Q: A phenylalanine on one of the target's helices sits amid methionines and lysines. What protein is this, and what faces it?

A: The target is an HPt domain-containing protein from an unclassified Fibrobacter, possibly just one domain of it. A 76-residue minibinder meets it with its first and third helices. All structures and binding outcomes here are computed, not measured.

Q: Then these are the starting sequences.

Target: MTLQELYAKINGNYAEAQNRLMKESFIEKFALMYLKDDSFVSLQNAISAGSIPDCFRAAHTLKGVAANLAFTELQQAASELTEQLRPQTAPADAAMVEVLKVAHEKVVAALNEYNASK

Binder: SEEELIAIVAELFDLVEAAADKQEAGKLDEGEAEKIEEKIERDKKKVRGHPKLLLQAETLFGLLEMIVRTYRKEQQ

Structure prediction before any mutation:
Amino acid sequence: MTLQELYAKINGNYAEAQNRLMKESFIEKFALMYLKDDSFVSLQNAISAGSIPDCFRAAHTLKGVAANLAFTELQQAASELTEQLRPQTAPADAAMVEVLKVAHEKVVAALNEYNASK
Amino acid sequence: SEEELIAIVAELFDLVEAAADKQEAGKLDEGEAEKIEEKIERDKKKVRGHPKLLLQAETLFGLLEMIVRTYRKEQQ
Repeated sequence: MTLQELYAKINGNYAEAQNRLMKESFIEKFALMYLKDDSFVSLQNAISAGSIPDCFRAAHTLKGVAANLAFTELQQAASELTEQLRPQTAPADAAMVEVLKVAHEKVVAALNEYNASK
Repeated sequence: SEEELIAIVAELFDLVEAAADKQEAGKLDEGEAEKIEEKIERDKKKVRGHPKLLLQAETLFGLLEMIVRTYRKEQQ
């Protein structure tokens, strides 16, 4: 599986990844580093703890990571949750969290498949 | 100046590559992580108001932040 095929599988933007990350070795290295990123786990922990500020910080961090990697579908889901949390008046919306979880799991599954195929 | 900003972006690029290699090899340490954070803060001030290079610089800052965060998670 190529990097371009990986990005297609996750509904990412490979052209944007090329523009932002400048070379293929960086795209590969930092896309795979997402498997070690704890922003989604931090969001889950913040939800369990009932901490709206920590939910916002985790969602905002995840949005930034997804933007830098051009994981566009994941970025959009994280952005919507970030904006829902920004006023700090309500806990994370369960439907938005589920959309984000599905997008996150799609990225993780595709990255694991990419890693096994290289 | 534009020359200074081009040099900052080139330096950040080299730092990202070196820091990523160190983190992958398990050779990054907390002192280096702190120095990376200090450099991000310092260089963010210098690139402010120069939109031509802002996307590249902000992406490189984000990659450095990801490296440091991954390193610190692995110390737990």

Every swap is in the binder. Give me a call on V16A, E17D, T59I and T70I: keep, cut, or indifferent?

A: Val16 touches the target's Phe26 and Phe30, Glu17 its Lys23 and Phe26, Thr59 its Arg20, and Thr70 its Lys36. Keep; predicted binding improves, making this the incumbent, the design to beat. Ile70 adds the target's Met33 and Asp37, Asp17 pairs with its Lys29, Ala16 retains only Phe26, and Ile59 lies against Arg20 without the former hydrogen bond. Extra nonpolar contact may help, but no swap is isolated.

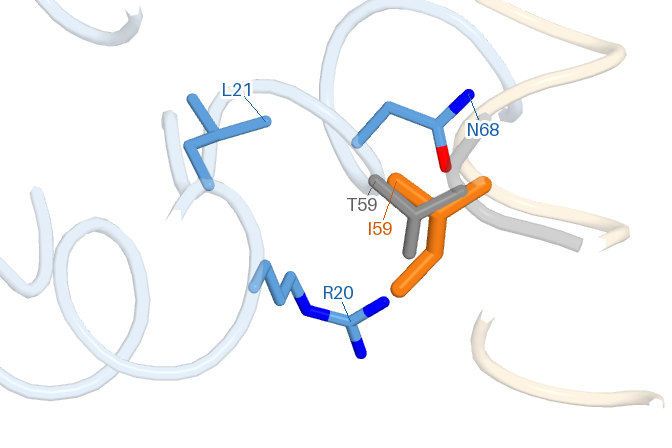
T59I beside the target's Arg20, Leu21 and Asn68, with the old side chain gray, the new one orange and the target's residues blue. Only one of the repeated predictions is pictured each time, with dashes for its possible hydrogen bonds; some don't hold up in repeat predictions, and the text doesn't count them.

Q: Tell me whether I59D with M66K binds better or worse than the incumbent.

A: Ile59 rests on the target's Arg20, and Met66 on its Met33, Tyr34, Asp37 and Val65. Far worse, by prediction. No reliable bound structure emerges; burying a charge at 66 is a plausible cost.

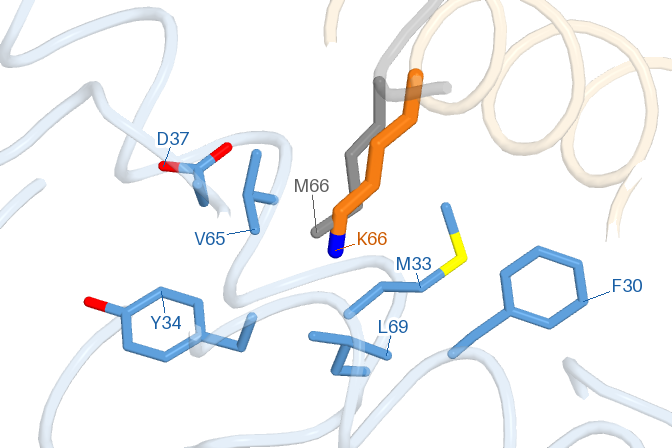
M66K among the target's Phe30, Met33, Tyr34, Asp37 and Val65.

Q: Is L63M with K73S a downgrade?

A: Leu63 contacts the target's Phe26 and Phe30, while Lys73 grazes its Asp38. Yes, a predicted downgrade. Met63 keeps Phe30 but trades Phe26 for the target's Leu21, Asn68 and Leu69. Leucine may fit the two rings better, though both swaps remain suspects.

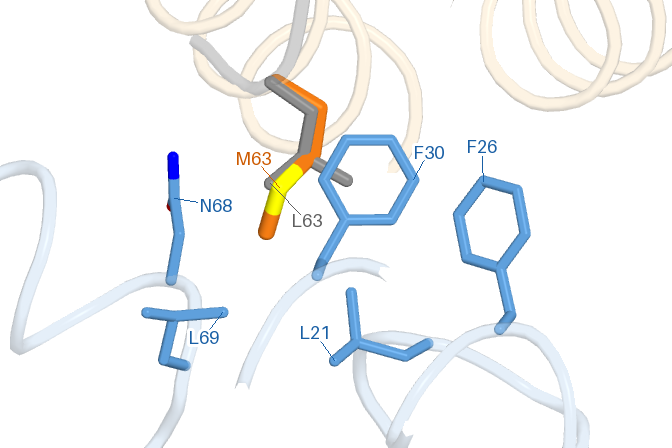
L63M with the target's Leu21, Phe26, Phe30, Asn68 and Leu69.

Q: Evaluate the effect of F13L, E24H, M66E and I67L on affinity.

A: Phe13 meets the target's Met22, Lys23 and Phe26, and Glu24 brushes its Lys36. Met66 sits in the patch around its Tyr34, and Ile67 on its Phe30 and Met33. Computed affinity decreases. His24 gains the target's Lys29 and Leu32, but Leu13 loses Lys23 and Leu67 loses Met33. Glu66 gives up Tyr34 and sits near the target's Asp37, probably repelling it.

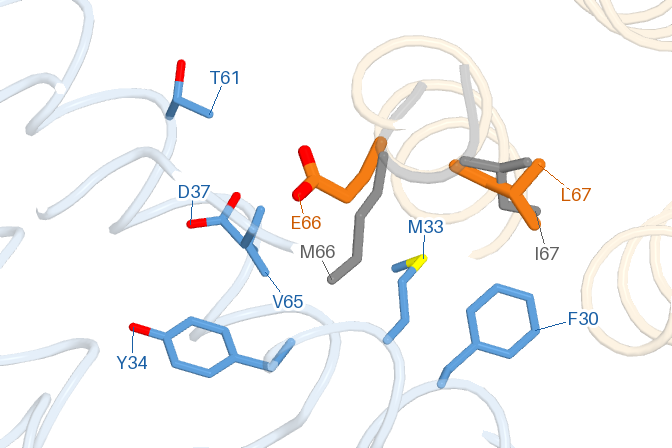
M66E and I67L facing the target's Phe30, Met33, Tyr34, Asp37 and Val65.

Q: Keep or cut Q56Y, I59Q, L60D and M66L?

A: Gln56 hydrogen-bonds to the backbone of the target's Arg20, and Ile59 leans on that arginine. Leu60 touches the target's Phe26, and Met66 its Tyr34 patch. Cut; predicted binding worsens sharply, with no dependable placement. Aspartate beside an aromatic ring could be costly, as could losing methionine's flexible reach.

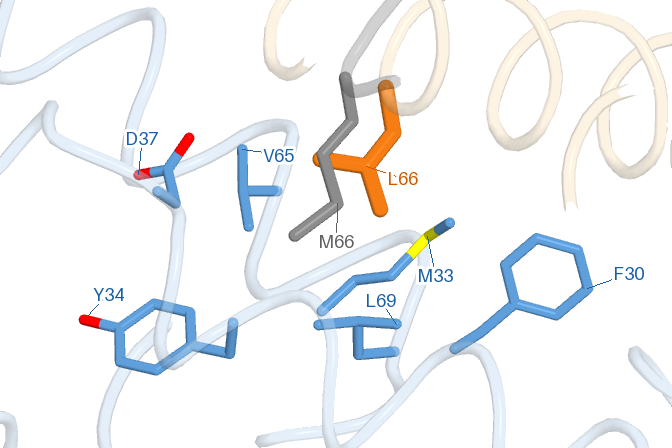
M66L near the target's Met33, Tyr34, Asp37 and Val65.

Q: Does F13W with E24S bind better or worse?

A: Phe13 covers the target's Met22, Lys23 and Phe26; Glu24 hardly reaches its Lys36. Neither; modelled binding looks about equal, so the incumbent stays. Trp13 exchanges Lys23 for the target's Leu21, Ser24 remains peripheral, and the binder's Ala16 and Leu60 leave Phe26. A larger ring seems tolerated.

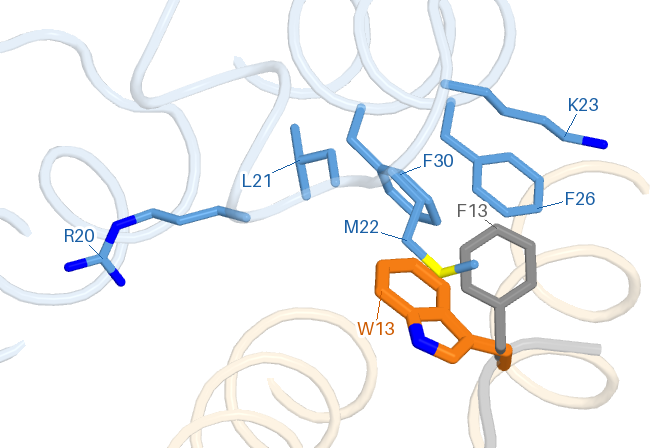
F13W against the target's Leu21, Met22, Lys23 and Phe26.

Q: Should F13L, L63H, I67V and E74A count as a downgrade?

A: Phe13 spans the target's Met22, Lys23 and Phe26, Leu63 its two phenylalanines, and Ile67 its Phe30 and Met33. Glu74 skims its Lys36. Yes, a large predicted downgrade. Leu13 holds only Phe26, Val67 keeps both partners, and Ala74 has no steady contact. His63 puts a polar ring against the phenylalanines, which may compound the thinner packing at 13.

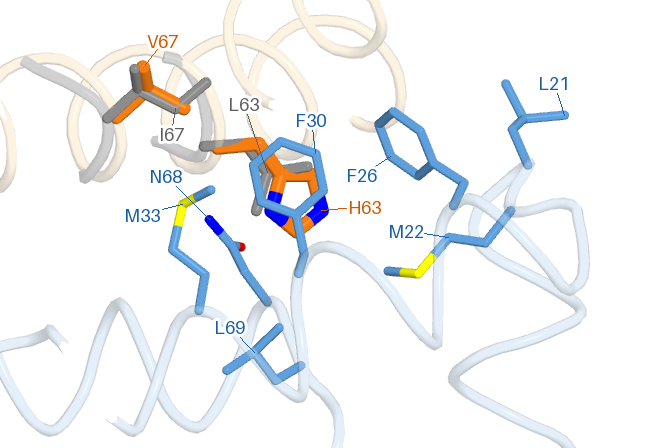
L63H and I67V by the target's Phe26, Phe30, Met33 and Asn68.

Q: What do D17Y, A20W, R69N and I70R do to affinity?

A: Asp17 and Arg69 form salt bridges with the target's Lys29 and Asp37, respectively. Ala20 tucks against its Lys29 and Phe30, and Ile70 against its Met33, Lys36 and Asp37. Expected affinity falls steeply, and no trustworthy complex appears. Removing two charge pairs and crowding position 20 could each contribute.

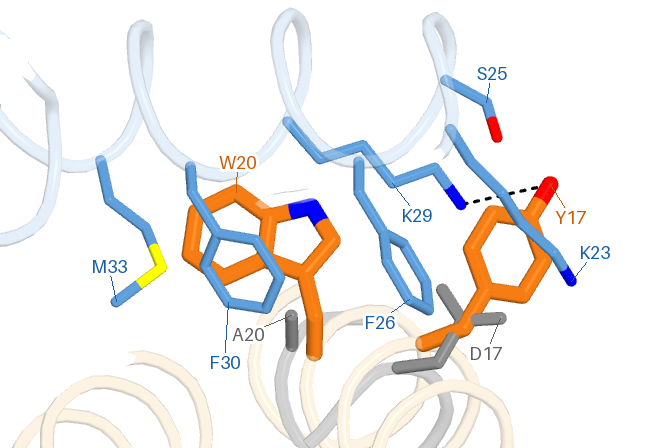
A20W and D17Y alongside the target's Lys23, Phe26, Lys29 and Phe30.

Q: Your call on A16I, D17E, I59Q and I70Q?

A: Ala16 touches the target's Phe26, Asp17 its Phe26 and Lys29, Ile59 its Arg20, and Ile70 its Met33, Lys36 and Asp37. Cut; computed binding is much worse. Ile16 adds the target's Phe30, Glu17 switches to its Lys23, Gln59 keeps Arg20, and Gln70 drops Asp37. The binder's Ala20 loses both partners, so bulk at 16 may prop the helix away; the glutamines also sacrifice nonpolar surface.

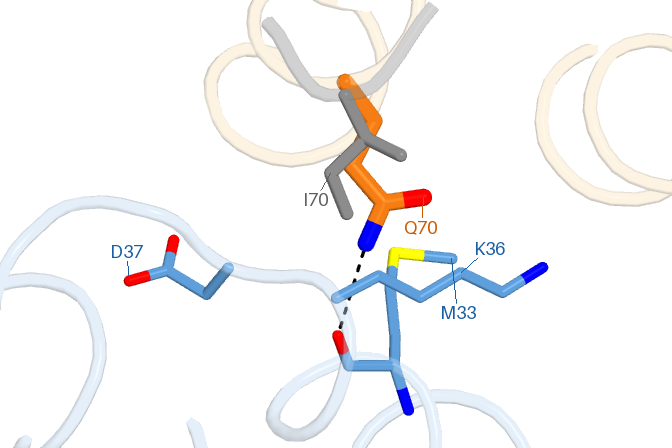
I70Q next to the target's Met33, Lys36 and Asp37.

Q: Better or worse with Q23L and I67T?

A: The binder's Gln23 scarcely meets the target's Lys36, while Ile67 contacts its Phe30 and Met33. Better, as predicted, and this becomes the incumbent. Leu23 and Thr67 both touch Met33, Ala16 reaches the Phe30 that Thr67 leaves, and Glu74 pairs with Lys36. Covering the methionine with leucine may help, though the swaps share the result.

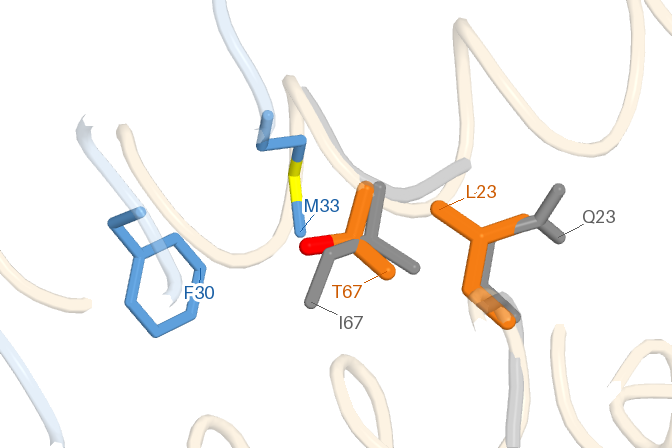
I67T and Q23L with the target's Phe30 and Met33.

Q: Is the variant with F13I, L23A, R69Q and I70R a downgrade?

A: Phe13 now rests on the target's Met22 and Phe26, Leu23 on its Met33, and Ile70 on its Met33, Lys36 and Asp37. Arg69 pairs with that aspartate. Yes, a severe one in the model, with no convincing bound arrangement. Stripping nonpolar contacts and a salt bridge together probably leaves too little grip.

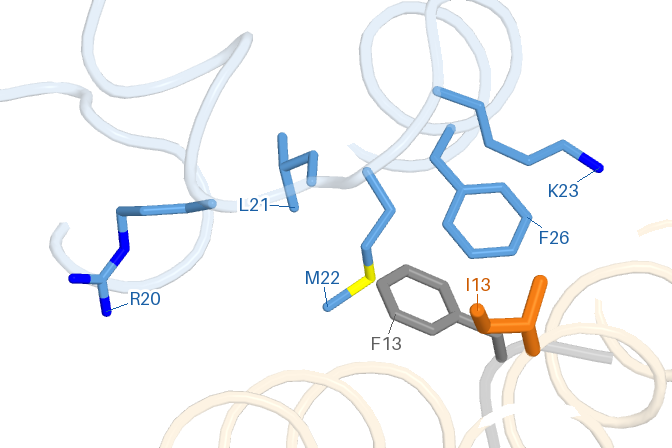
F13I near the target's Leu21, Met22, Lys23 and Phe26.

Q: Evaluate F13V, L23F, E37R and G62S.

A: Phe13 touches the target's Met22 and Phe26, Leu23 its Met33, and Gly62 just reaches its Asn68. The binder's Glu37 has no lasting contact. Predicted affinity decreases. Phe23 adds the target's Lys36, and positions 37 and 62 gain nothing. Val13 touches only the target's Lys23, so losing the ring is a likely contributor.

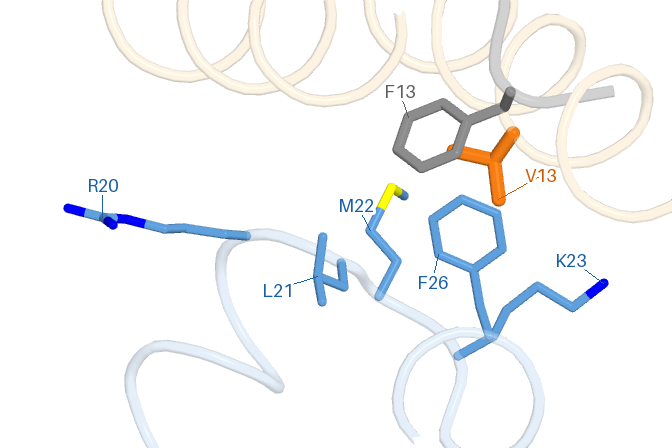
F13V beside the target's Met22, Lys23 and Phe26.

Q: Keep, cut, or indifferent on F13Y, A20G, L55A and T67V?

A: Phe13 lies on the target's Met22 and Phe26, Ala20 on its Lys29 and Phe30, and Thr67 on its Met33. Leu55 has no steady partner. Keep; modelled binding improves, giving a new incumbent. Tyr13 contacts the target's Leu21, Met22, Lys23 and Phe26, and hydrogen-bonds to the backbone of Leu21 and Lys23. Val67 recovers Phe30, Gly20 makes only glancing contact, and Ala55 stays clear. The hydroxyl and restored packing are plausible contributors, neither tested alone.

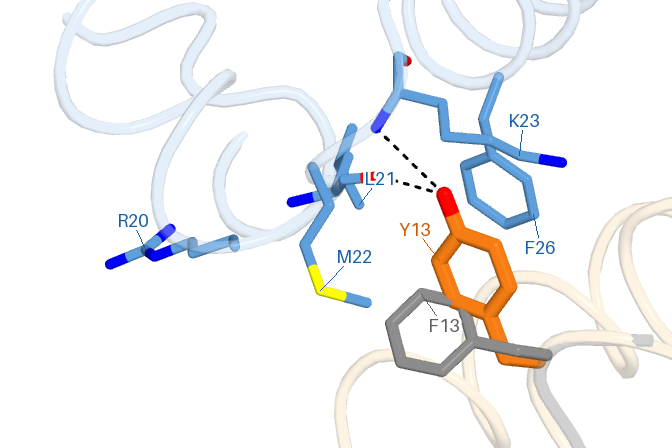
F13Y with the target's Leu21, Met22, Lys23 and Phe26.

Q: Do L5A and K73S leave binding better or worse?

A: Leu5 lies outside the interface, and Lys73 touches the target's Asp38. Neither; predicted binding is about level, and the incumbent stands. Ala5 stays clear and Ser73 only grazes Asp38. This edge contact seems dispensable, which points toward L63M in the earlier loss with K73S.

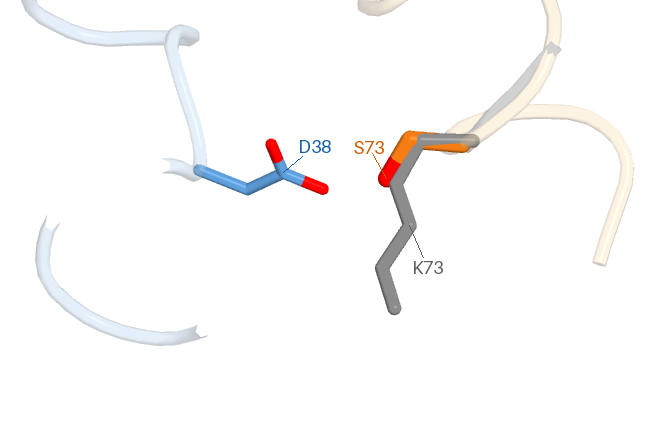
K73S by the target's Asp38.

Q: Would I8V with Q56Y be a downgrade?

A: Ile8 makes no steady contact, and Gln56 now only brushes the target's Arg20. No, a lateral move in the prediction, so neither is adopted. Val8 stays clear, while Tyr56 lies on Arg20 and hydrogen-bonds to its backbone. The contacts don't explain the lack of gain.

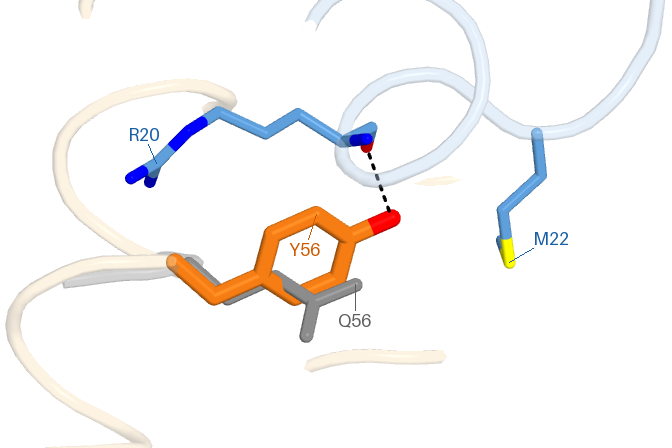
Q56Y near the target's Arg20 and Met22.

Q: How do Y13K and E74Q affect affinity?

A: Tyr13 grips the target's Leu21, Met22, Lys23 and Phe26, and Glu74 pairs with its Lys36. Computed affinity decreases. Lys13 retains only Met22, and Gln74 hardly touches Lys36. The lost ring, hydrogen bonds and salt bridge may all matter.

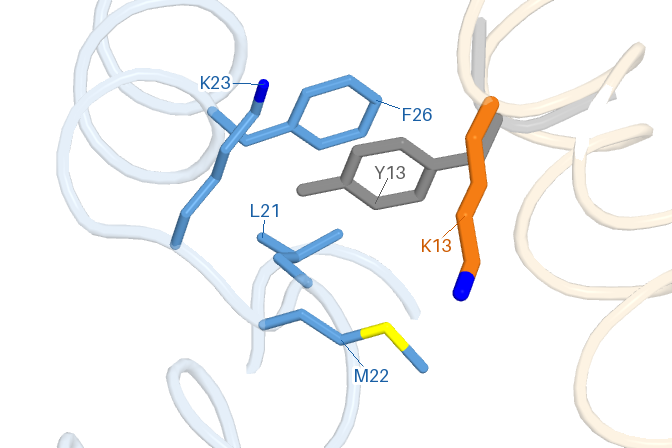
Y13K facing the target's Leu21, Met22, Lys23 and Phe26.

Q: Which design is best overall?

A: The incumbent carrying F13Y, V16A, E17D, A20G, Q23L, L55A, T59I, I67V and T70I. It has a confidently modelled interface and is predicted to bind far better than the start.

Final binder: SEEELIAIVAELYDLADAAGDKLEAGKLDEGEAEKIEEKIERDKKKVRGHPKLLAQAEILFGLLEMVVRIYRKEQQ

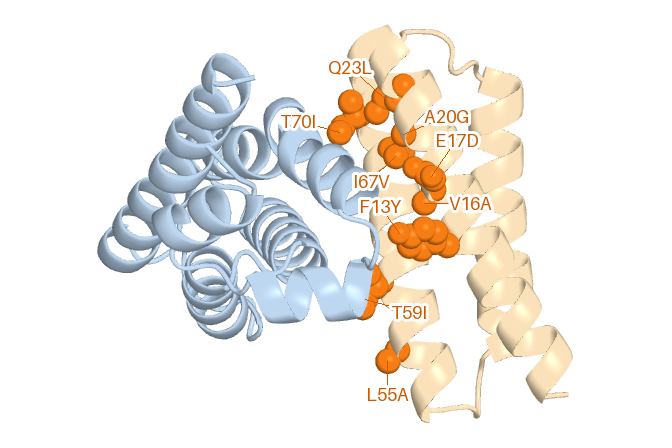
The whole final complex, target pale blue and binder pale orange, with side chains that differ from the start as orange spheres.

Q: What does this target want from a binder?

A: Most evidence comes from grouped swaps, but the predictions favor an aromatic at binder position 13, best seen with tyrosine bonding to the target's backbone. They favor nonpolar cover for the target's Phe26, Phe30 and Met33 from the binder's Ala16, Leu23, Leu63, Val67 and Ile70, with a small residue at 20. Met66 suits the patch around the target's Tyr34 and Val65, and Ile59 suits its Arg20.

Around that core, they favor opposite charges: the binder's Asp17 and Asp21 toward the target's Lys29, Asp17 also toward its Lys23, Arg69 toward its Asp37, and Glu74 toward its Lys36. Binder positions 56 and 73 look tolerant. The predicted losses argue against nonaromatic residues at 13, bulk at 16 or 20, replacing Leu63 or Met66, and glutamine or charged side chains at 59 or 70.